Scientist: The target is an SprT-like domain-containing protein from an uncultured Caudovirales phage: MHIKTSGKPDKVPLKLCKEAVKFYGRKLLKEKLYHKISVTLYFEEFDKRDKNIAYCEWEYDNDRSKNFIIAVNKRLNKKQTLLSLAHEMVHLKQYATGELKDYLVKPNKSRWKGEIHNLDEIDYWDHPWEIEAHGREPGLYYRFVMMLKEQNLNAQRRKNSRM

The starting minibinder is: DISEIFRRMSMDDLERVLNALVAYVRSRGSKDPEIIELSRALAKLLASPESDMPHEAERRKRHLIRLGRALIRALSR

The predicted pose of the binder on its target:
């Protein structure tokens, strides 16, 4: 996976965000597809009244492209940032695999696993792609945190064993 | 980036700019099918009411930005 960045988060190291996106990608994507993906992470200030904290979309509005944008509100705390990245990486997987398709000129339509859904008739919380993203997000985040803790413990054990 | 510029606007300013963009395309009478389709989709979305539901309102704003960006890129080629 190739990662470009623009801006920085206020409350979490940029390097940690890049490591999280790589980790989530390896959990969500098969090896060949993982290596074809290019993502640009935008850390931006969102409008104070805007309740949107992150999103994922195709970079060039082309559903055959493996080039994606993930934008995240730079003001989120560390945990919220890493959870939002997990959520948007699930959407990246859904787009990249063809499970989910948006229609730029028909914004009230989405195709999920070959079926067209009219978004005017379905509540957000009943969208199958959002159910998956919310369902997988906490587990992806906790697995990343546990991997970091294990790496730190192993580094300390190696340091201590040399004494 | 065009999306960042649009995202920083108030909704009133964003809609004003996008309506002006649609009017510009209409006045020029483009024959490009992509420009016609994008302009129609943008005009239709601008005419739709903003939802009281936060997620639906955020989805509408995001799509307005995407259509505006795509239309500007098509006009710039």
């Amino acid at each position: 996976m190739h990662i470009k960045t623009s801006g920085k988060p206020d409350k979490v190291p940029l390097k940690l965000c890049k490591e999280a996106v790589k980790f989530y990608g390896r959990k969500l994507l098969k090896e060949k597809l993982y290596h074809k993906i290019s993502v640009t992470l935008y850390f931006e200030e969102f409008d104070k009244r805007d309740k949107n904290i992150a999103y994922c979309e195709w970079e060039y509005d082309n559903d055959r492209s493996k080039n994606f944008i993930i934008a995240v509100n730079k003001r989120l705390n560390k945990k919220q940032t890493l959870l939002s990245l997990a959520h948007e990486m699930v959407h990246l997987k859904q787009y990249a695999t063809g499970e989910l398709k948006d229609y730029l000129v028909k914004p009230n339509k989405s195709r999920w696993k070959g079926e067209i859904h009219n978004l005017d008739e379905i509540d957000y919380w009943d969208h199958p792609w959002e159910i998956e993203a919310h369902g997988r997000e906490p587990g992806l985040y906790y697995r990343f945190v546990m991997m970091l803790k294990e790496q730190n413990l192993n580094a300390q054990r190696r340091k201590n064993s040399r004494m | 980036d065009i999306s960042e510029i649009f995202r920083r606007m108030s909704m009133d300013d964003l809609e004003r700019v996008l309506n002006a963009l649609v009017a510009y395309v209409r006045s020029r009478g483009s024959k490009d099918p992509e420009i016609i389709e994008l302009s129609r989709a943008l005009a239709k979305l601008l005419a739709s009411p903003e939802s009281d539901m936060p997620h639906e309102a955020e989805r509408r704003k995001r799509h307005l930005i995407r259509l505006g960006r795509a239309l500007i890129r098509a006009l710039s080629r």

Colleague: Every structure and outcome here comes from computation, not from measurement.

Scientist: Is K61Y+R66N in the binder favourable or unfavourable for binding?

Colleague: Neither; it is predicted to be neutral. Both replacements sit in helix 4. Lys61 forms a salt bridge with target Asp50, whereas Tyr61 lies against target Tyr55. Arg66 pairs with target Glu57, Asp61 and Asp102, whereas the short, neutral Asn66 rests on target Tyr60. The binder shifts, and its Arg7 and Arg59 take up target Glu57 and Asp102, which may offset the losses. The starting design remains the baseline.

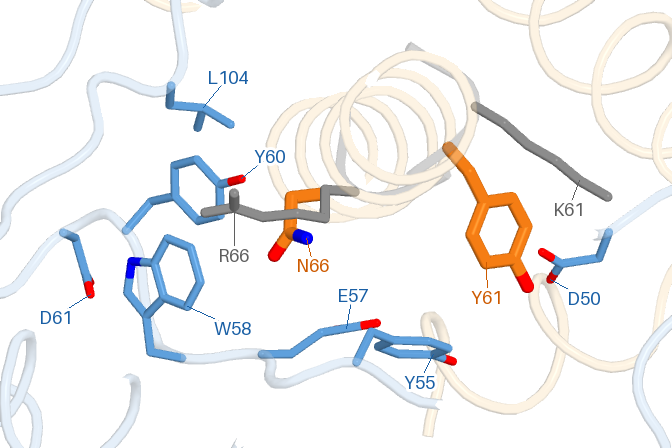
K61Y+R66N, with old side chains in gray, new ones in orange, and target residues including Asp50, Tyr55, Glu57 and Tyr60 in blue. Only one of the repeated predictions is pictured each time, with dashes for its possible hydrogen bonds; the text follows the consensus of the predictions, so the two can differ.

Scientist: Does S3T+A70R give the target a stronger partner than the baseline?

Colleague: No, a weaker one is predicted, so the baseline stays. Ser3 in binder helix 1 has no lasting contact, and Ala70 in helix 4 just grazes target Asp61 and Leu104. The variant cannot be placed reliably on the target. A long arginine may crowd that spot, but its effect cannot be separated from the threonine's.

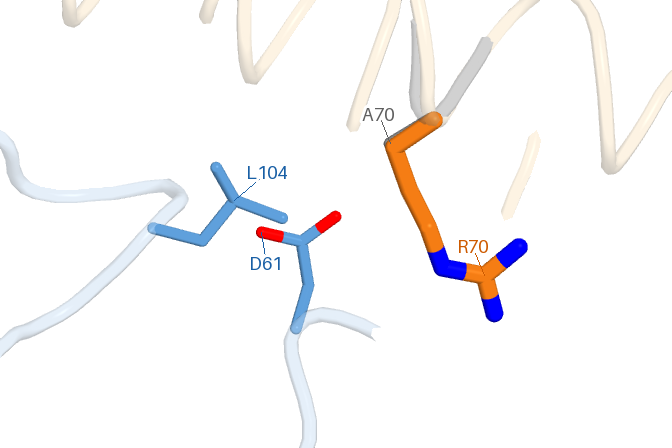
A70R overlaid on the baseline pose, beside target Asp61 and Leu104.

Scientist: What is the expected outcome of E58M+L67M?

Colleague: Binding is likely improved. In binder helix 4, Glu58 hydrogen-bonds to the backbone of target Lys51 and Asn52, while Met58 lies against target Asp50, Asn52 and Tyr55. Leu67 reaches only target Leu104, while Met67 also reaches Val105 and Pro107. Flexible, nonpolar methionine may follow these surfaces more closely, though neither replacement is tested alone. Binder Arg62 also gains a salt bridge to target Asp102, as binder Arg69 loses one to target Asp61. This variant becomes the baseline.

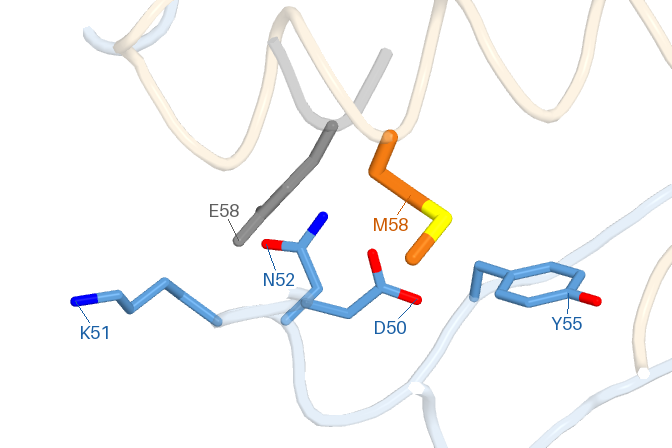
E58M with target Asp50, Lys51, Asn52 and Tyr55.

Scientist: True or false: D1F changes binding very little.

Colleague: False; predicted binding deteriorates sharply. Asp1, in the loop that begins the binder, only brushes target Tyr42, yet with Phe1 no dependable complex emerges. A small charged group becomes a bulky hydrophobic ring, but so faint a contact does not explain so large a loss. Asp1 stays.

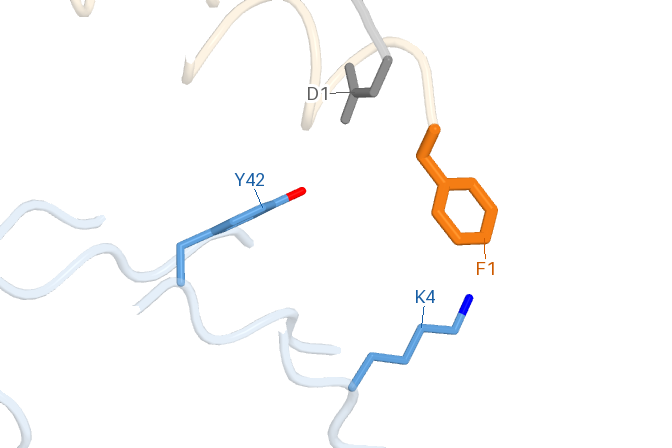
D1F with target Lys4 and Tyr42.

Scientist: Is P54A+R62A favourable or unfavourable?

Colleague: Strongly unfavourable in the prediction, and it is dropped. In binder helix 4, Pro54 rests on target Lys51, and its backbone hydrogen-bonds to target Asn52. Arg62 lies along target Tyr55 and forms salt bridges with Glu57 and Asp102. The variant's placement is uncertain. Alanine has neither arginine's reach nor its charge, a plausible cause, although losing the rigid proline may matter too.

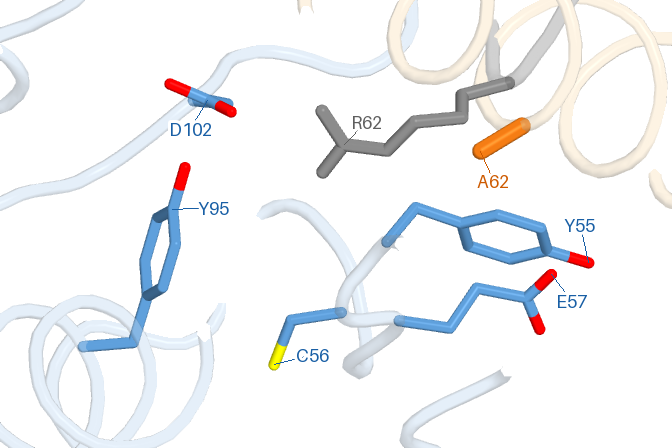
R62A with target Tyr55, Cys56, Glu57, Tyr95 and Asp102.

Scientist: Does P54Y+H63N make a stronger partner than the baseline?

Colleague: No, a much weaker one is expected. In helix 4, binder Pro54 touches target Lys51, and binder His63 sits against target Pro107. Tyrosine adds bulk at the first site and asparagine removes a ring at the second. Either could spoil the fit, and there is no trustworthy arrangement to show which. Neither is kept.

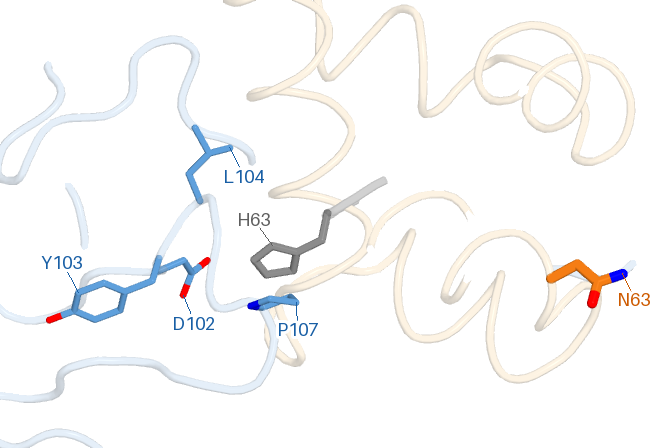
H63N overlaid on the baseline pose, with target Asp102, Tyr103, Leu104 and Pro107.

Scientist: What outcome is expected for R59N?

Colleague: Binding is likely to be severely impaired. Arg59, in binder helix 4, hydrogen-bonds to target Ser110 and the backbone of Pro107, and leans on target Leu119. With Asn59, the binder has no clear position. Asparagine can donate hydrogen bonds too, but is probably too short to span these partners. Arg59 stays.

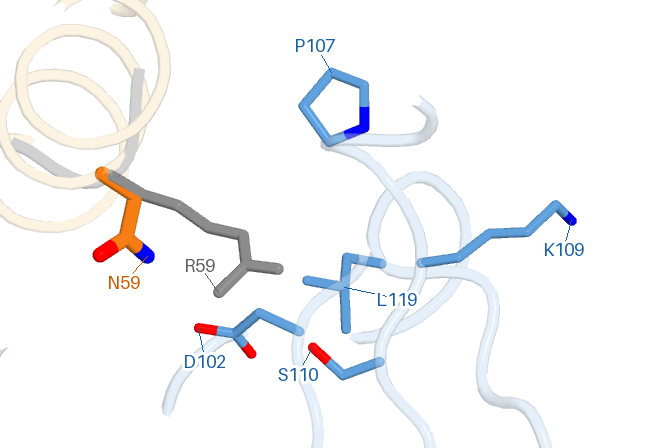
R59N overlaid on the baseline pose, with target Asp102, Pro107, Lys109, Ser110 and Leu119.

Scientist: True or false: H55M+H63L makes little difference to binding.

Colleague: False; computed binding falls steeply. These helix 4 histidines meet target rings, His55 at Tyr124 and His63 at Pro107. The variant yields no reliable complex. Its nonpolar side chains may lack the flat shape or polarity these sites prefer, though the blame cannot be divided. Both histidines stay.

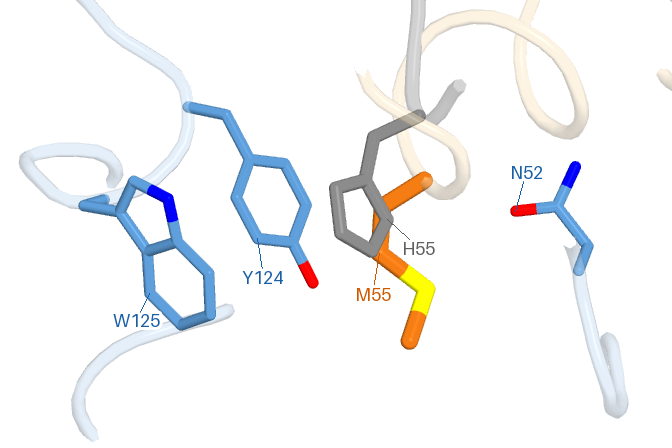
H55M with target Asn52, Tyr124 and Trp125.

Scientist: Is H63D favourable or unfavourable?

Colleague: It is predicted to be highly unfavourable, and is discarded. The binder ring that rests on target Pro107 becomes a short carboxylate, and how the proteins meet is left unresolved. Aspartate probably covers the proline poorly, and nearby target Asp102 may repel it.

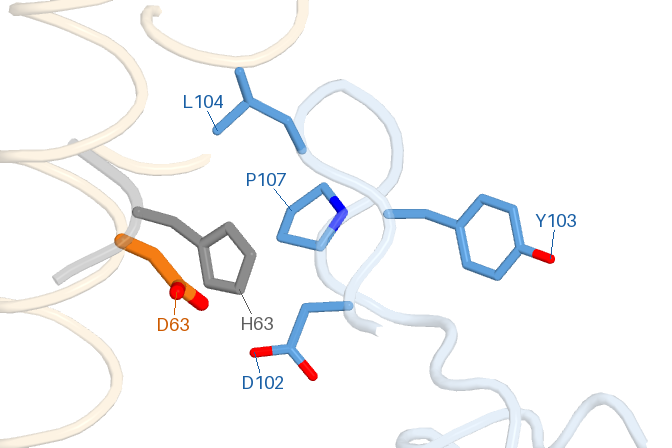
H63D with target Asp102, Tyr103, Leu104 and Pro107.

Scientist: Does H63Q give the target a stronger partner?

Colleague: No, a weaker one is predicted, though the loss is smaller than with aspartate. Binder Gln63 keeps histidine's contact with target Pro107 and adds a hydrogen bond to the backbone of target Leu104, so the contacts do not explain the decline. Every variant replacing His63 fares worse, which suggests that the ring itself suits this site. The baseline keeps it.

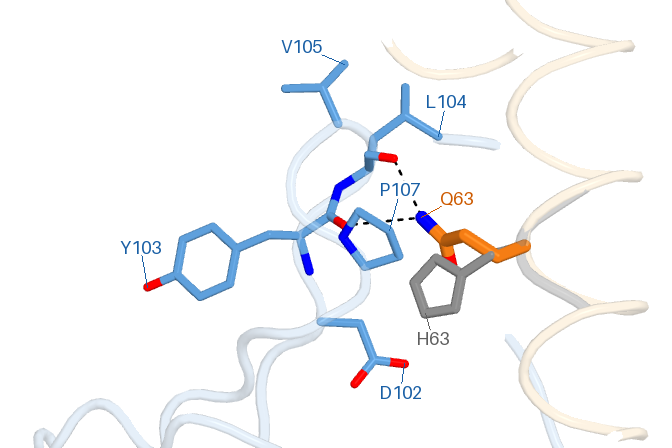
H63Q with target Asp102, Tyr103, Leu104, Val105 and Pro107.

Scientist: What is the expected outcome of D12E+M67L?

Colleague: Binding is likely impaired, so the baseline holds. Asp12, in binder helix 2, skims target Arg49, and Glu12 has no stable partner. Returning to Leu67 keeps target Leu104 but gives up Val105 and Pro107. Binder Arg62 also loses its salt bridge to target Asp102, while binder His63 gains a hydrogen bond to the backbone of target Tyr103. This partly reverses what E58M+L67M does and points toward methionine at 67, without isolating it.

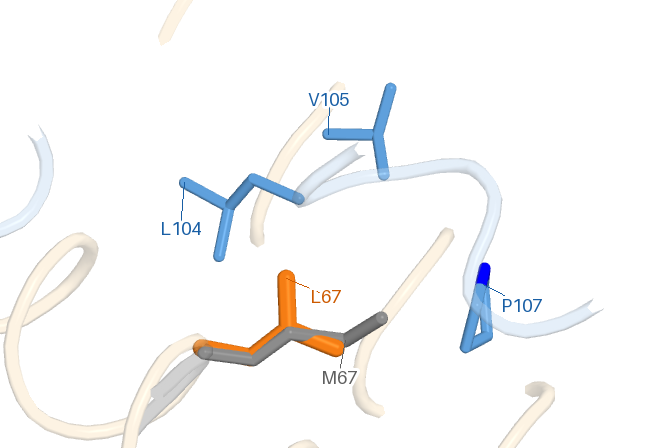
M67L with target Leu104, Val105 and Pro107.

Scientist: True or false: A41V+M67K changes binding very little.

Colleague: False; modelled binding deteriorates greatly. Ala41 in binder helix 3 sits against target Val105, part of the nonpolar patch that binder Met67 covers. The variant has no convincing placement. Lysine may bring an unpaired charge onto that patch, and branched valine may be too large for alanine's space. Neither is carried forward.

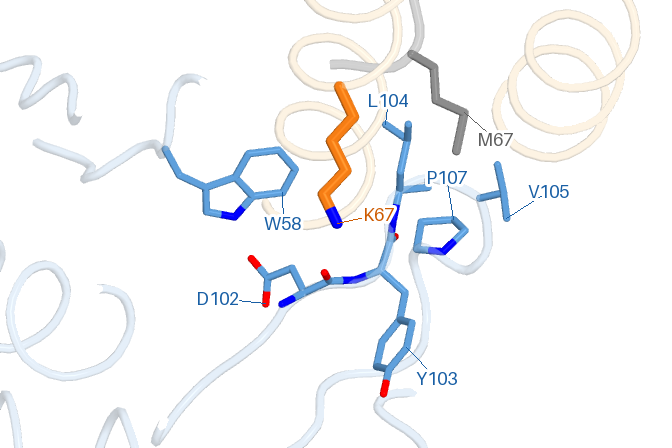
M67K overlaid on the baseline pose, with target residues including Leu104, Val105 and Pro107.

Scientist: Is E37D+M58K favourable or unfavourable?

Colleague: Very unfavourable, by prediction. Glu37 in binder helix 3 touches target Val105, and binder Met58 lies across target Asp50, Asn52 and Tyr55. The new complex is too uncertain to read. Aspartate may fall short of the valine, or lysine may suit the tyrosine surface less well, despite the acid nearby. The baseline is unchanged.

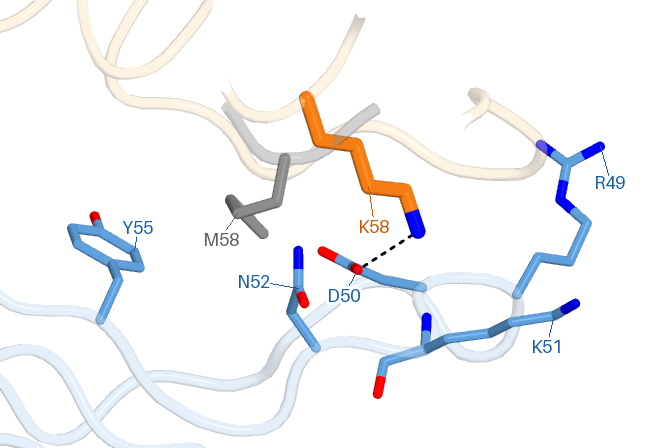
M58K with target Arg49, Asp50, Lys51, Asn52 and Tyr55.

Scientist: Does E56M make a stronger partner than the baseline?

Colleague: Yes, a stronger one is predicted. Glu56 in binder helix 4 has no consistent contact, whereas Met56 nestles against target Leu119, Tyr124 and His127. A flexible nonpolar chain probably suits that leucine and those rings better than a carboxylate does. Binder Met53 also settles onto target Tyr124 and Trp125, and binder Arg7 hydrogen-bonds to target Tyr42. This becomes the baseline.

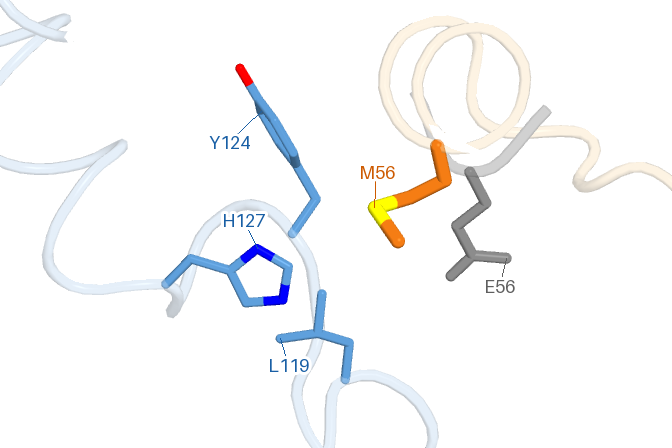
E56M with target Leu119, Tyr124 and His127.

Scientist: What outcome is expected for M53F?

Colleague: Binding is likely much impaired. Met53, in the binder loop before helix 4, touches target Tyr124 and Trp125, but Phe53 makes no lasting contact. Further along, binder Arg62 loses its links to target Glu57 and Tyr95, and binder Arg69 its hydrogen bond to the backbone of target Glu59. The stiff, bulky ring may disturb how the helix sits. It is not kept.

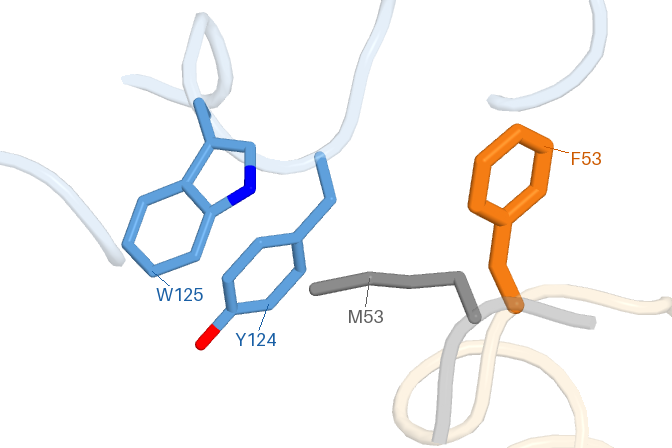
M53F with target Tyr124 and Trp125.

Scientist: True or false: E4A+M53N makes little difference to binding.

Colleague: False; predicted binding improves, and both replacements join the baseline. Glu4 in binder helix 1 touches target Tyr42, a contact Ala4 gives up, and Asn53 only grazes the target Tyr124 and Trp125 that Met53 covers. However, binder His55 now meets target Ile53 and hydrogen-bonds to Tyr124, though binder Arg59 loses a bond to the backbone of target Lys109. Lost packing at 53 thus seems insufficient to explain the phenylalanine result. A small polar residue may let His55 settle, but E4A could also be responsible.

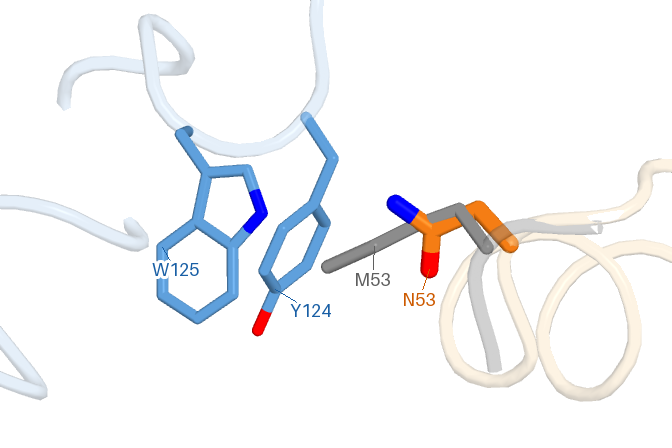
M53N with target Tyr124 and Trp125.

Scientist: Which design is best overall?

Colleague: The one carrying E4A+M53N+E56M+E58M+L67M. It is predicted to bind far better than the start, with a confidently modelled interface. Its sequence is: DISAIFRRMSMDDLERVLNALVAYVRSRGSKDPEIIELSRALAKLLASPESDNPHMAMRRKRHLIRMGRALIRALSR

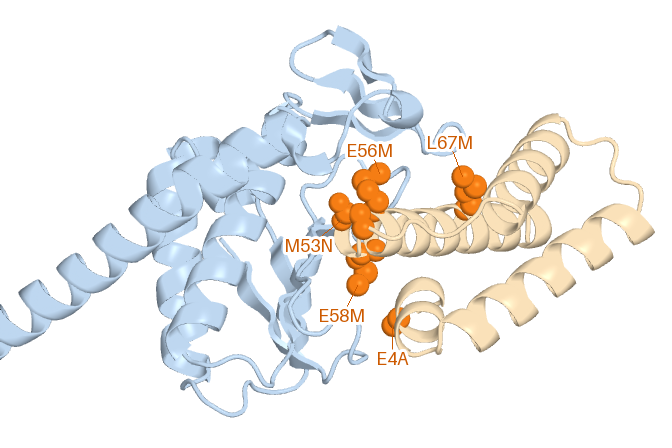
The whole final complex, with the target in pale blue, the binder in pale orange, and side chains that differ from the start as orange spheres.

Scientist: What does this target want from a binder?

Colleague: The predictions favour an interface carried by helix 4, with long, positive side chains facing the target's acids. In the final design, binder Arg59, Arg62, Arg66 and Arg69 between them engage target Glu57, Asp61 and Asp102. The evidence is clearest for Arg59, whereas Arg66 appears replaceable in the starting design alongside K61Y.

They also favour flexible nonpolar packing: binder Met56 on target Tyr124 and His127, Met58 on target Ile53 and Tyr55, and Met67 on target Leu104, Val105 and Pro107, with support from helix 3. Only Met56's benefit is isolated. Histidine is preferred at binder position 63, and paired replacements tentatively support keeping binder Pro54 and His55 and using Ala4 with Asn53.

They disfavour shortening binder Arg59, an acid at 63, and phenylalanine at 1 or 53. Lysine at 58 or 67 and arginine at 70 also appear only in poorer double variants, so positive charge seems best kept where it can reach the target's acids without displacing nonpolar contacts.